A binder to this Hpt domain-containing protein from Eubacteriales incertae sedis faces a mixed chemical problem. The site is a largely helical surface of leucine, valine, methionine and phenylalanine, set among lysines, arginines and neutral polar groups that are costly to strip of water without a partner.

Target sequence: MEMKTALALGKAGVDTEAALRRLGGNTMLYEKVLIKFLDDQSFSEIGPALEQDDFETALKAAHTLKGVSANLGMNRLADACARIVSQIRAEKTEEAKTAYPELADAYNAVCAVLADEKADE

Starting design, a 68-residue minibinder: STKAERKAVIEERYEKLKAKIKELKETGSASKDKIDMLESLLRGYELILEDFDPDGHEGFLDLVDSAV

Computed backbone of the complex, before any changes:
């Protein structure tokens, strides 16, 4: 992984060293998985589900994204997902809607870096 | 599905991956880079199975599997 990319991911809230350890230190694999993350559908389900008061769908999608993002070292995004999961489980559904913009911001920050890297392929 | 049932599915995937790596090494049918990636994925399975969280780990493993 190039130093420029690692710095950009760090600014987006990604702990690349922790994620690399989970993947046996294989930088090539980690980079491939990060690009595949752009194809993950969990994020795209959260916003619409919250708008439709479909909290079962929102919970499942946010919980999946929390796990995926946490294991990839995307700590800002994972924390935002965890907050929404906790709020829905506590039946604080209006607070979950209010918390969604931060989740979207964290997701977009990571994906902006990854989209630049995919374009350089 | 229970946590135990979902963990058992991941354990089966782990064993299949381990067998696939052994086959590829014995036949010489994959590059060193491919073998290294598959072994790293195998290590990832081992770590996840030590403290299994099905909702997060299944999605992550599906994503890693798709990248290899």
């Amino acid at each position: 992984m190039e130093m420029k990319t690692a710095l950009a991911l760090g600014k987006a809230g990604v702990d690349t060293e922790a994620a690399l350890r989970r993947l046996g230190g294989n930088t090539m694999l980690y980079e491939k998985v990060l690009i595949k993350f752009l194809d993950d559908q969990s994020f795209s389900e959260i916003g619409p589900a919250l708008e439709q008061d479909d909290f079962e769908t929102a919970l499942k999608a946010a919980h999946t994204l929390k796990g995926v993002s946490a294991n990839l070292g995307m700590n800002r995004l994972a924390d935002a997902c965890a907050r929404i999961v906790s709020q829905i489980r506590a039946e604080k559904t209006e607070e979950a809607k209010t918390a969604y913009p931060e989740l979207a911001d964290a997701y977009n920050a990571v994906c902006a870096v990854l989209a630049d890297e995919k374009a350089d392929e | 599905s229970t946590k135990a049932e979902r963990k058992a599915v991941i354990e089966e995937r782990y064993e299949k991956l381990k067998a696939k790596i052994k086959e590829l090494k014995e036949t010489g049918s994959a590059s060193k880079d491919k073998i290294d990636m598959l072994e790293s994925l195998l290590r990832g399975y081992e770590l996840i199975l030590e403290d299994f969280d099905p909702d997060g780990h299944e999605g992550f493993l599906d994503l890693v599997d798709s990248a290899v």

All structures and outcomes here come from computation, not from experiment.

The binder initially engages through two helices. On helix 2, Met37 lies against the target's Met28, Leu29 and Lys32, Ser40 hydrogen-bonds to Asn26, and Leu47 meets Arg22. On helix 3, Phe60 sits among the target's Leu23, Asn71 and Leu72, Asp55 hydrogen-bonds to His63, and Leu63, Val64 and Ala67 gather around Val33.

## Candidate 1: M37G and S40I

With M37G and S40I, the design underperforms the start by a wide margin in silico. No reliable bound arrangement emerges. Glycine removes the side chain covering the target's Met28, Leu29 and Lys32 and may loosen helix 2, while isoleucine lacks the hydroxyl that bonded to Asn26. Either substitution could be responsible.

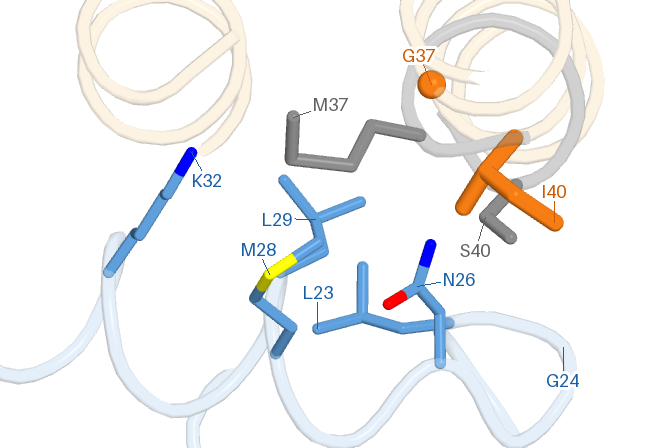
M37G and S40I near Asn26, Met28, Leu29 and Lys32, with old side chains in gray, new ones in orange and target residues in blue. Each close-up shows one of several predicted models, with close polar atoms joined by dashes; some don't hold up in repeat predictions, and the text doesn't count them.

## Candidate 2: G59E and S66A

G59E and S66A, both on helix 3, leave the modelled interface about as good as before. Glu59 rests on the target's Thr64 and Val68, and Ala66 meets Lys36 more fully than serine did. However, the new carboxylate lies near the target's Asp40, and repulsion may cancel the added packing. Neither substitution is kept.

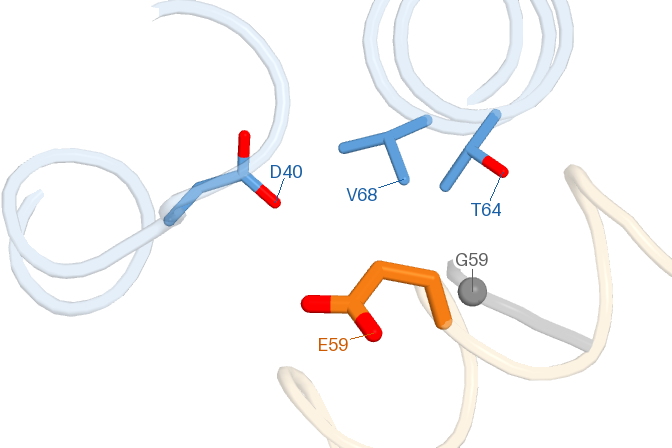
G59E beside the target's Asp40, Thr64 and Val68.

## Candidate 3: G59A

G59A outperforms the starting design in silico and becomes the running best. Glycine only grazed the target's Val68, and alanine does little more, brushing Thr64 as well. With so little new contact, the benefit may come from alanine's greater helix propensity, steadying helix 3 next to the binder's Phe60.

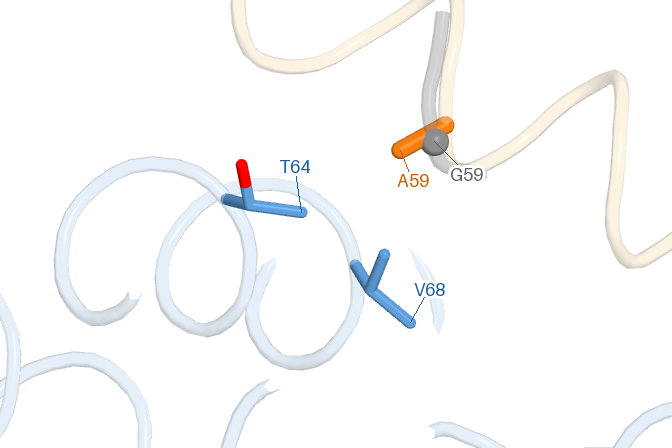
G59A with the target's Thr64 and Val68.

## Candidate 4: M37I and L41A

When M37I and L41A are added, the modelled interface improves greatly, and both are carried forward. Ile37 covers the same target residues as methionine, Met28, Leu29 and Lys32, while position 41 still just skims Leu29. The binder's Asp55 gains a backbone hydrogen bond to Thr64, although Ser40 loses its bond to Asn26 and helix 3 sheds some packing. A less flexible side chain at 37 or less bulk at 41 may help the helices settle, but the contacts hardly explain so large a gain.

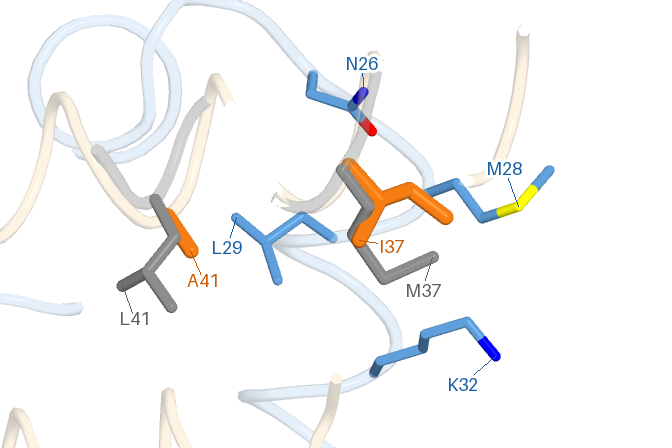
M37I and L41A facing the target's Asn26, Met28, Leu29 and Lys32.

## Candidate 5: S40T and A59G

Pairing S40T with A59G makes the modelled interface deteriorate sharply. Thr40 hydrogen-bonds to the target's Asn26 and reaches Leu29, but the binder's Ile37 leaves Leu29, Leu47 leaves Arg22, and the backbone bond to Thr64 disappears. Restoring glycine undoes an earlier gain, so threonine cannot be assigned the whole loss.

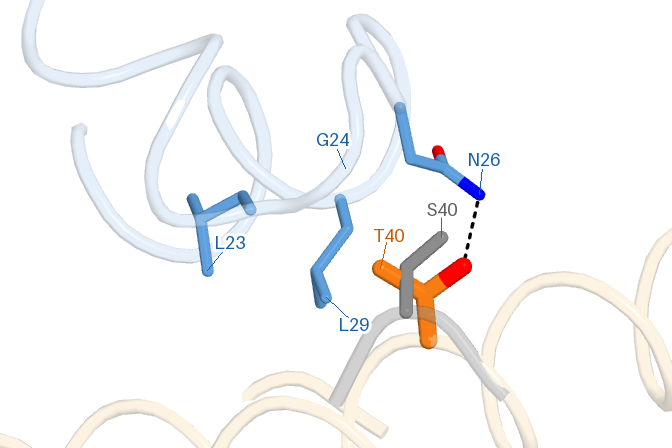
S40T among the target's Leu23, Gly24, Asn26 and Leu29.

## Candidate 6: I37E

I37E performs on a par with the running best in silico, so isoleucine stays. Glutamate gives up the target's Met28, keeps Leu29 and forms a salt bridge with Lys32, while the binder's Ser40 regains its bond to Asn26. Polar interactions seem to repay the lost hydrophobic contact without exceeding it.

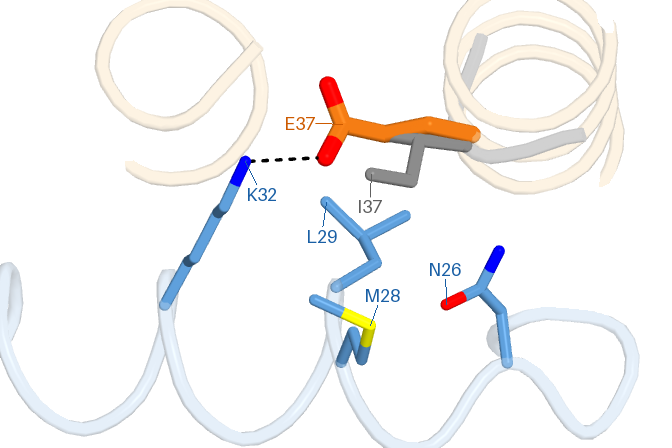
I37E alongside the target's Met28, Leu29 and Lys32.

## Candidate 7: G44F and A67V

The combination of G44F and A67V underperforms in silico. Phe44 reaches the target's Arg22, Leu23 and Asn71, where glycine scarcely met Arg22, and Val67 exchanges Val33 for Lys36. Meanwhile the binder's Leu63 loses Phe37, Val64 loses Val33, and Asp55 loses its backbone bond to Thor64. Added bulk at either position may lever helix 3 out of place.

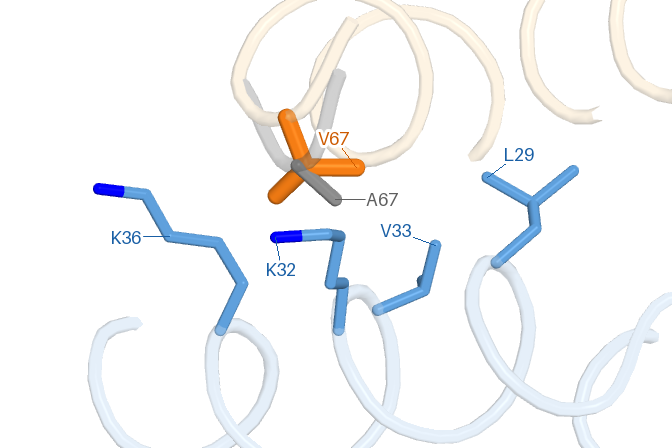
A67V near the target's Leu29, Lys32, Val33 and Lys36.

## Candidate 8: A41D

A41D brings no real change in computed performance and is not retained. The binder does move, however. Where alanine lightly touched the target's Leu29, aspartate forms a salt bridge with Arg21, and the binder's Ile37 comes off Met28 and Leu29 as Ser40 switches from Asn26 to Asp15. The charge appears to favor a different placement of similar quality.

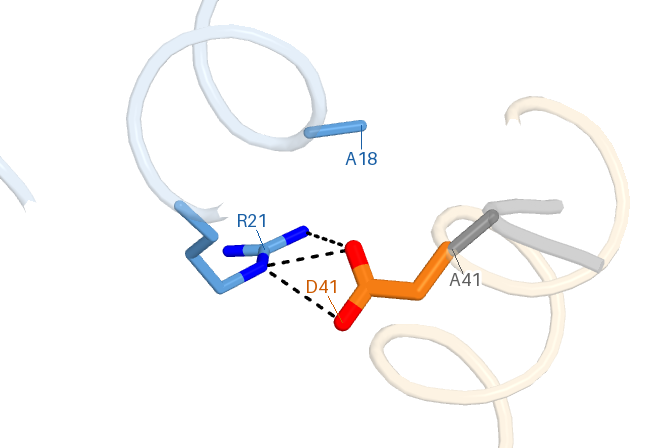
A41D with the target's Ala18 and Arg21, the old binder superimposed on the new pose.

## Candidate 9: S40Q

On its own, S40Q underperforms severely in silico. Serine lay against Asn26 in a target loop, whereas the glutamine variant cannot be placed with confidence. Both side chains are polar, so the likelier difficulty is length, with little room available beside that loop.

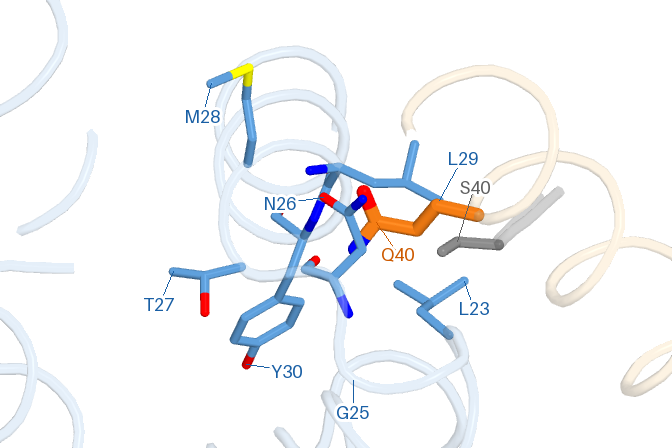
S40Q overlaid on the earlier pose, near the target's Leu23, Gly25, Asn26, Leu29 and Tyr30.

## Candidate 10: A59T and F60H

The modelled interface deteriorates drastically with A59T and F60H, leaving no dependable pose. Phe60 had occupied the patch formed by the target's Leu23, Asn71 and Leu72, and a smaller, more polar histidine probably suits those leucines poorly. Threonine is also a weaker helix former than alanine, and the two effects cannot be separated.

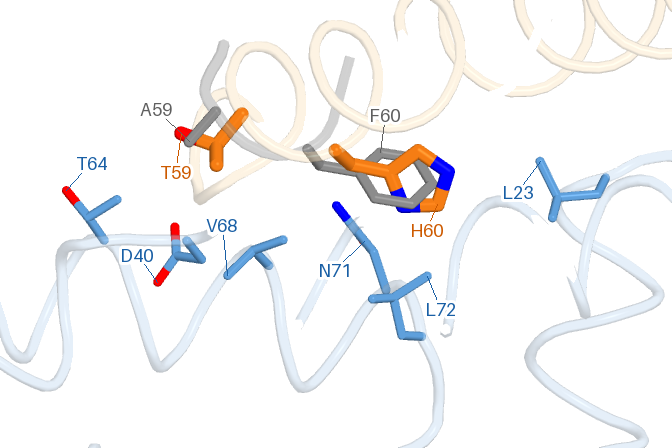
A59T and F60H with the target's Leu23, Thr64, Val68, Asn71 and Leu72.

## Candidate 11: H57L

The candidate carrying H57L falls far behind the running best in silico. No convincing complex forms, although His57 had only a glancing contact with the target's Asn71. The contacts do not explain this; histidine may matter to the local structure of helix 3.

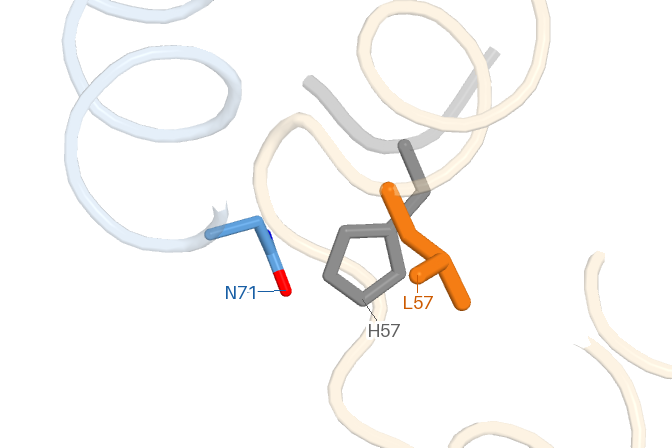
H57L next to the target's Asn71.

## Candidate 12: D53G and S66Q

After D53G and S66Q, the modelled interface deteriorates markedly. Gln66 lies against the target's Lys36 just as serine did. Gly53, in a binder loop, loses aspartate's faint contact with the target's His63, and the nearby backbone bond from Asp55 to Thor64 also goes. A more flexible loop could unsettle the start of helix 3.

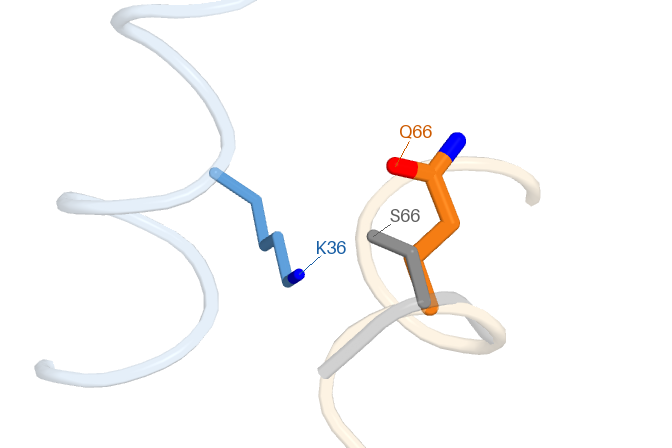
S66Q beside the target's Lys36.

## Candidate 13: S40A and A67F

Together, S40A and A67F underperform heavily in silico. Ala40 still meets the target's Asn26, and Phe67 adds Leu29 and Lys36 to alanine's partners. Yet the binder's Leu63 loses Phe37, Val64 loses Val33, and Ser66 loses Lys36. The first two losses also accompanied Val67, suggesting that bulk here displaces its neighbours, though removing the hydroxyl at 40 may contribute.

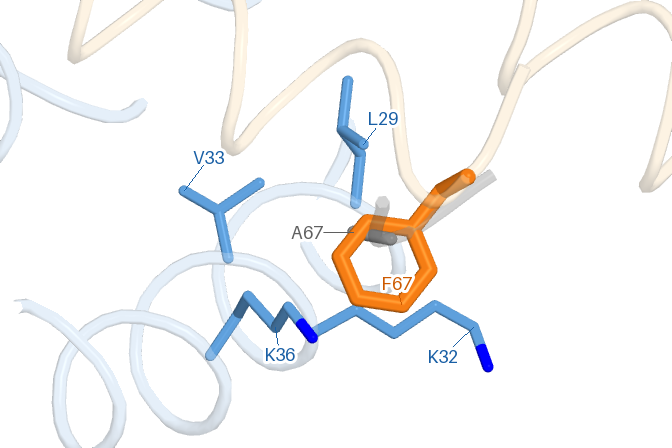
A67F against the target's Leu29, Lys32, Val33 and Lys36.

## Candidate 14: S66Q

Taken alone, S66Q leaves the modelled interface essentially unchanged and is not kept. Either side chain rests against the target's Lys36. This points to D53G as the likely cause of the loss in candidate 12, despite how little Asp53 touched the target.

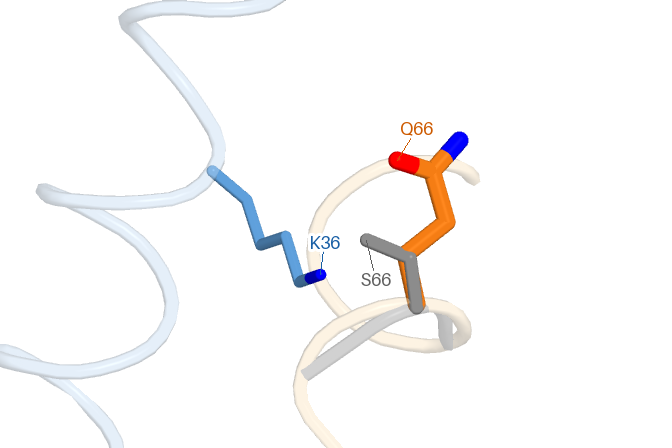
S66Q and the target's Lys36.

## Candidate 15: H57R and S66K

Introducing H57R and S66K causes a steep deterioration in the modelled interface. The old residues met the target's Asn71 and Lys36, but the variant has no well-defined placement. Lys66 could be repelled by Lys36. Replacing His57 might also be enough, as it was with leucine.

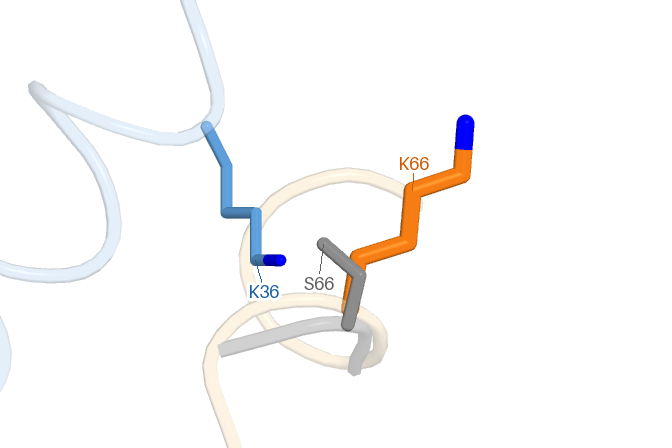
S66K near the target's Lys36.

## Candidate 16: S40K and I48L

S40K with I48L greatly underperforms the running best in silico. The binder shifts, and Lys40 abandons the target's Asn26 for marginal contacts with Asp15 and Asn75. Leu48 settles against Arg22, Ala70 and Asn71, but the binder's Asp55 loses His63 and Thr64, and Ile37 loses Leu29. Again, a long side chain at 40 may not fit the original arrangement.

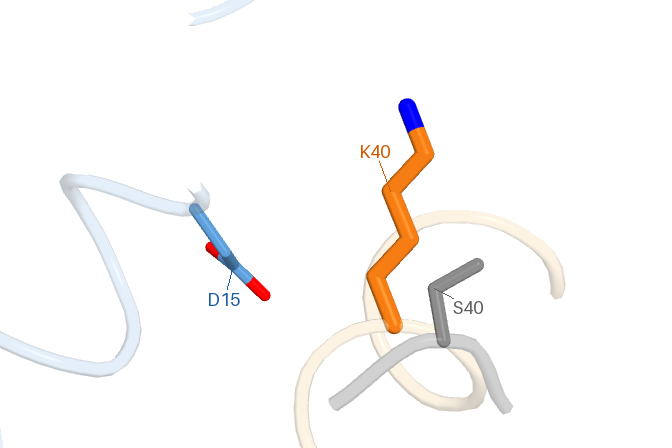
S40K with the target's Asp15, the old binder superimposed on the new pose.

## Candidate 17: G44A and D55E

With G44A and D55E, the modelled interface improves, and both join the running best. Ala44 rests on the target's Leu23, whereas glycine only brushed Arg22. Glu55 preserves the His63 contact and the backbone bond to Thor64, and the binder's Phe60 now also reaches Val68. Both new residues favor helices more than their predecessors, so stability and packing may each contribute, and neither substitution can take sole credit.

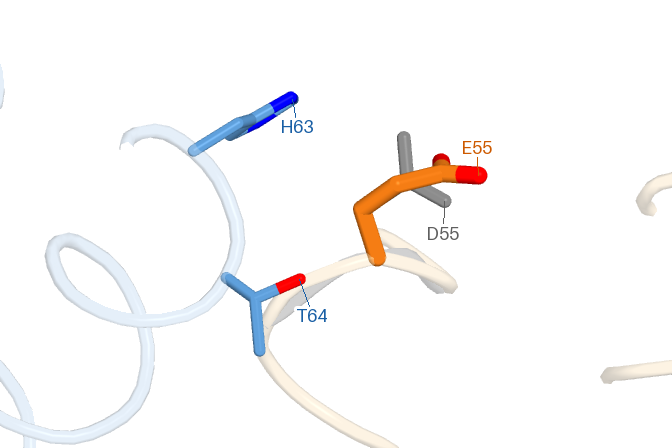
D55E beside the target's His63 and Thor64.

## Candidate 18: S40F and V64G

S40F and V64G yield a design that underperforms badly in silico, with no trustworthy bound pose. Phenylalanine probably crowds the target loop around Asn26, where serine fitted. Glycine removes the side chain that met the target's Val33 and may weaken helix 3 as well.

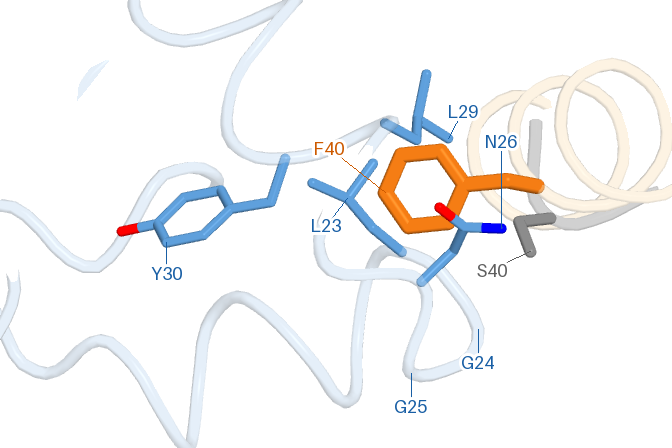
S40F overlaid on the earlier pose, near the target's Leu23, Gly24, Gly25, Asn26 and Tyr30.

## The final design

The best design overall is candidate 17, carrying M37I, L41A, G44A, D55E and G59A. It far outperforms the start in silico, and its interface is predicted with confidence.

Final sequence: STKAERKAVIEERYEKLKAKIKELKETGSASKDKIDILESALRAYELILEDFDPEGHEAFLDLVDSAV

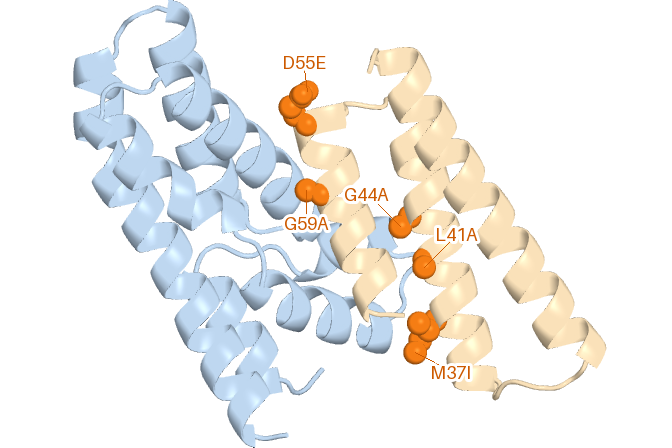
The final complex, with the target pale blue, the binder pale orange and side chains that differ from the start as orange spheres.

The predictions favor a hydrophobic face on binder helix 3, with Phe60 against the target's Leu23, Val68, Asn71 and Leu72, Leu63 against Lys36 and Phe37, and Val64 and a small Ala67 against Val33. Beside it, the binder's acidic Asp53 hydrogen-bonds to His63, and Glu55 engages His63 and Thor64. Alanine is preferred to glycine at 59, His57 is worth keeping despite its slight contact, and position 66 accepts serine or glutamine.

On binder helix 2, they favor isoleucine at 37 over the target's Met28, Leu29 and Lys32, with glutamate a comparable alternative, together with alanines at 41 and 44, Leu47 on Arg22, and a small serine at 40 beside Asn26. Every candidate replacing that serine fares far worse, although only glutamine is tested alone. With the caution that most of the evidence comes from paired substitutions, the models argue against bulk at 40 or 67, a polar ring at 60, and glycine at 37, 53 or 64. Extra contacts bring no predicted advantage here when they come with large side chains that displace the existing fit.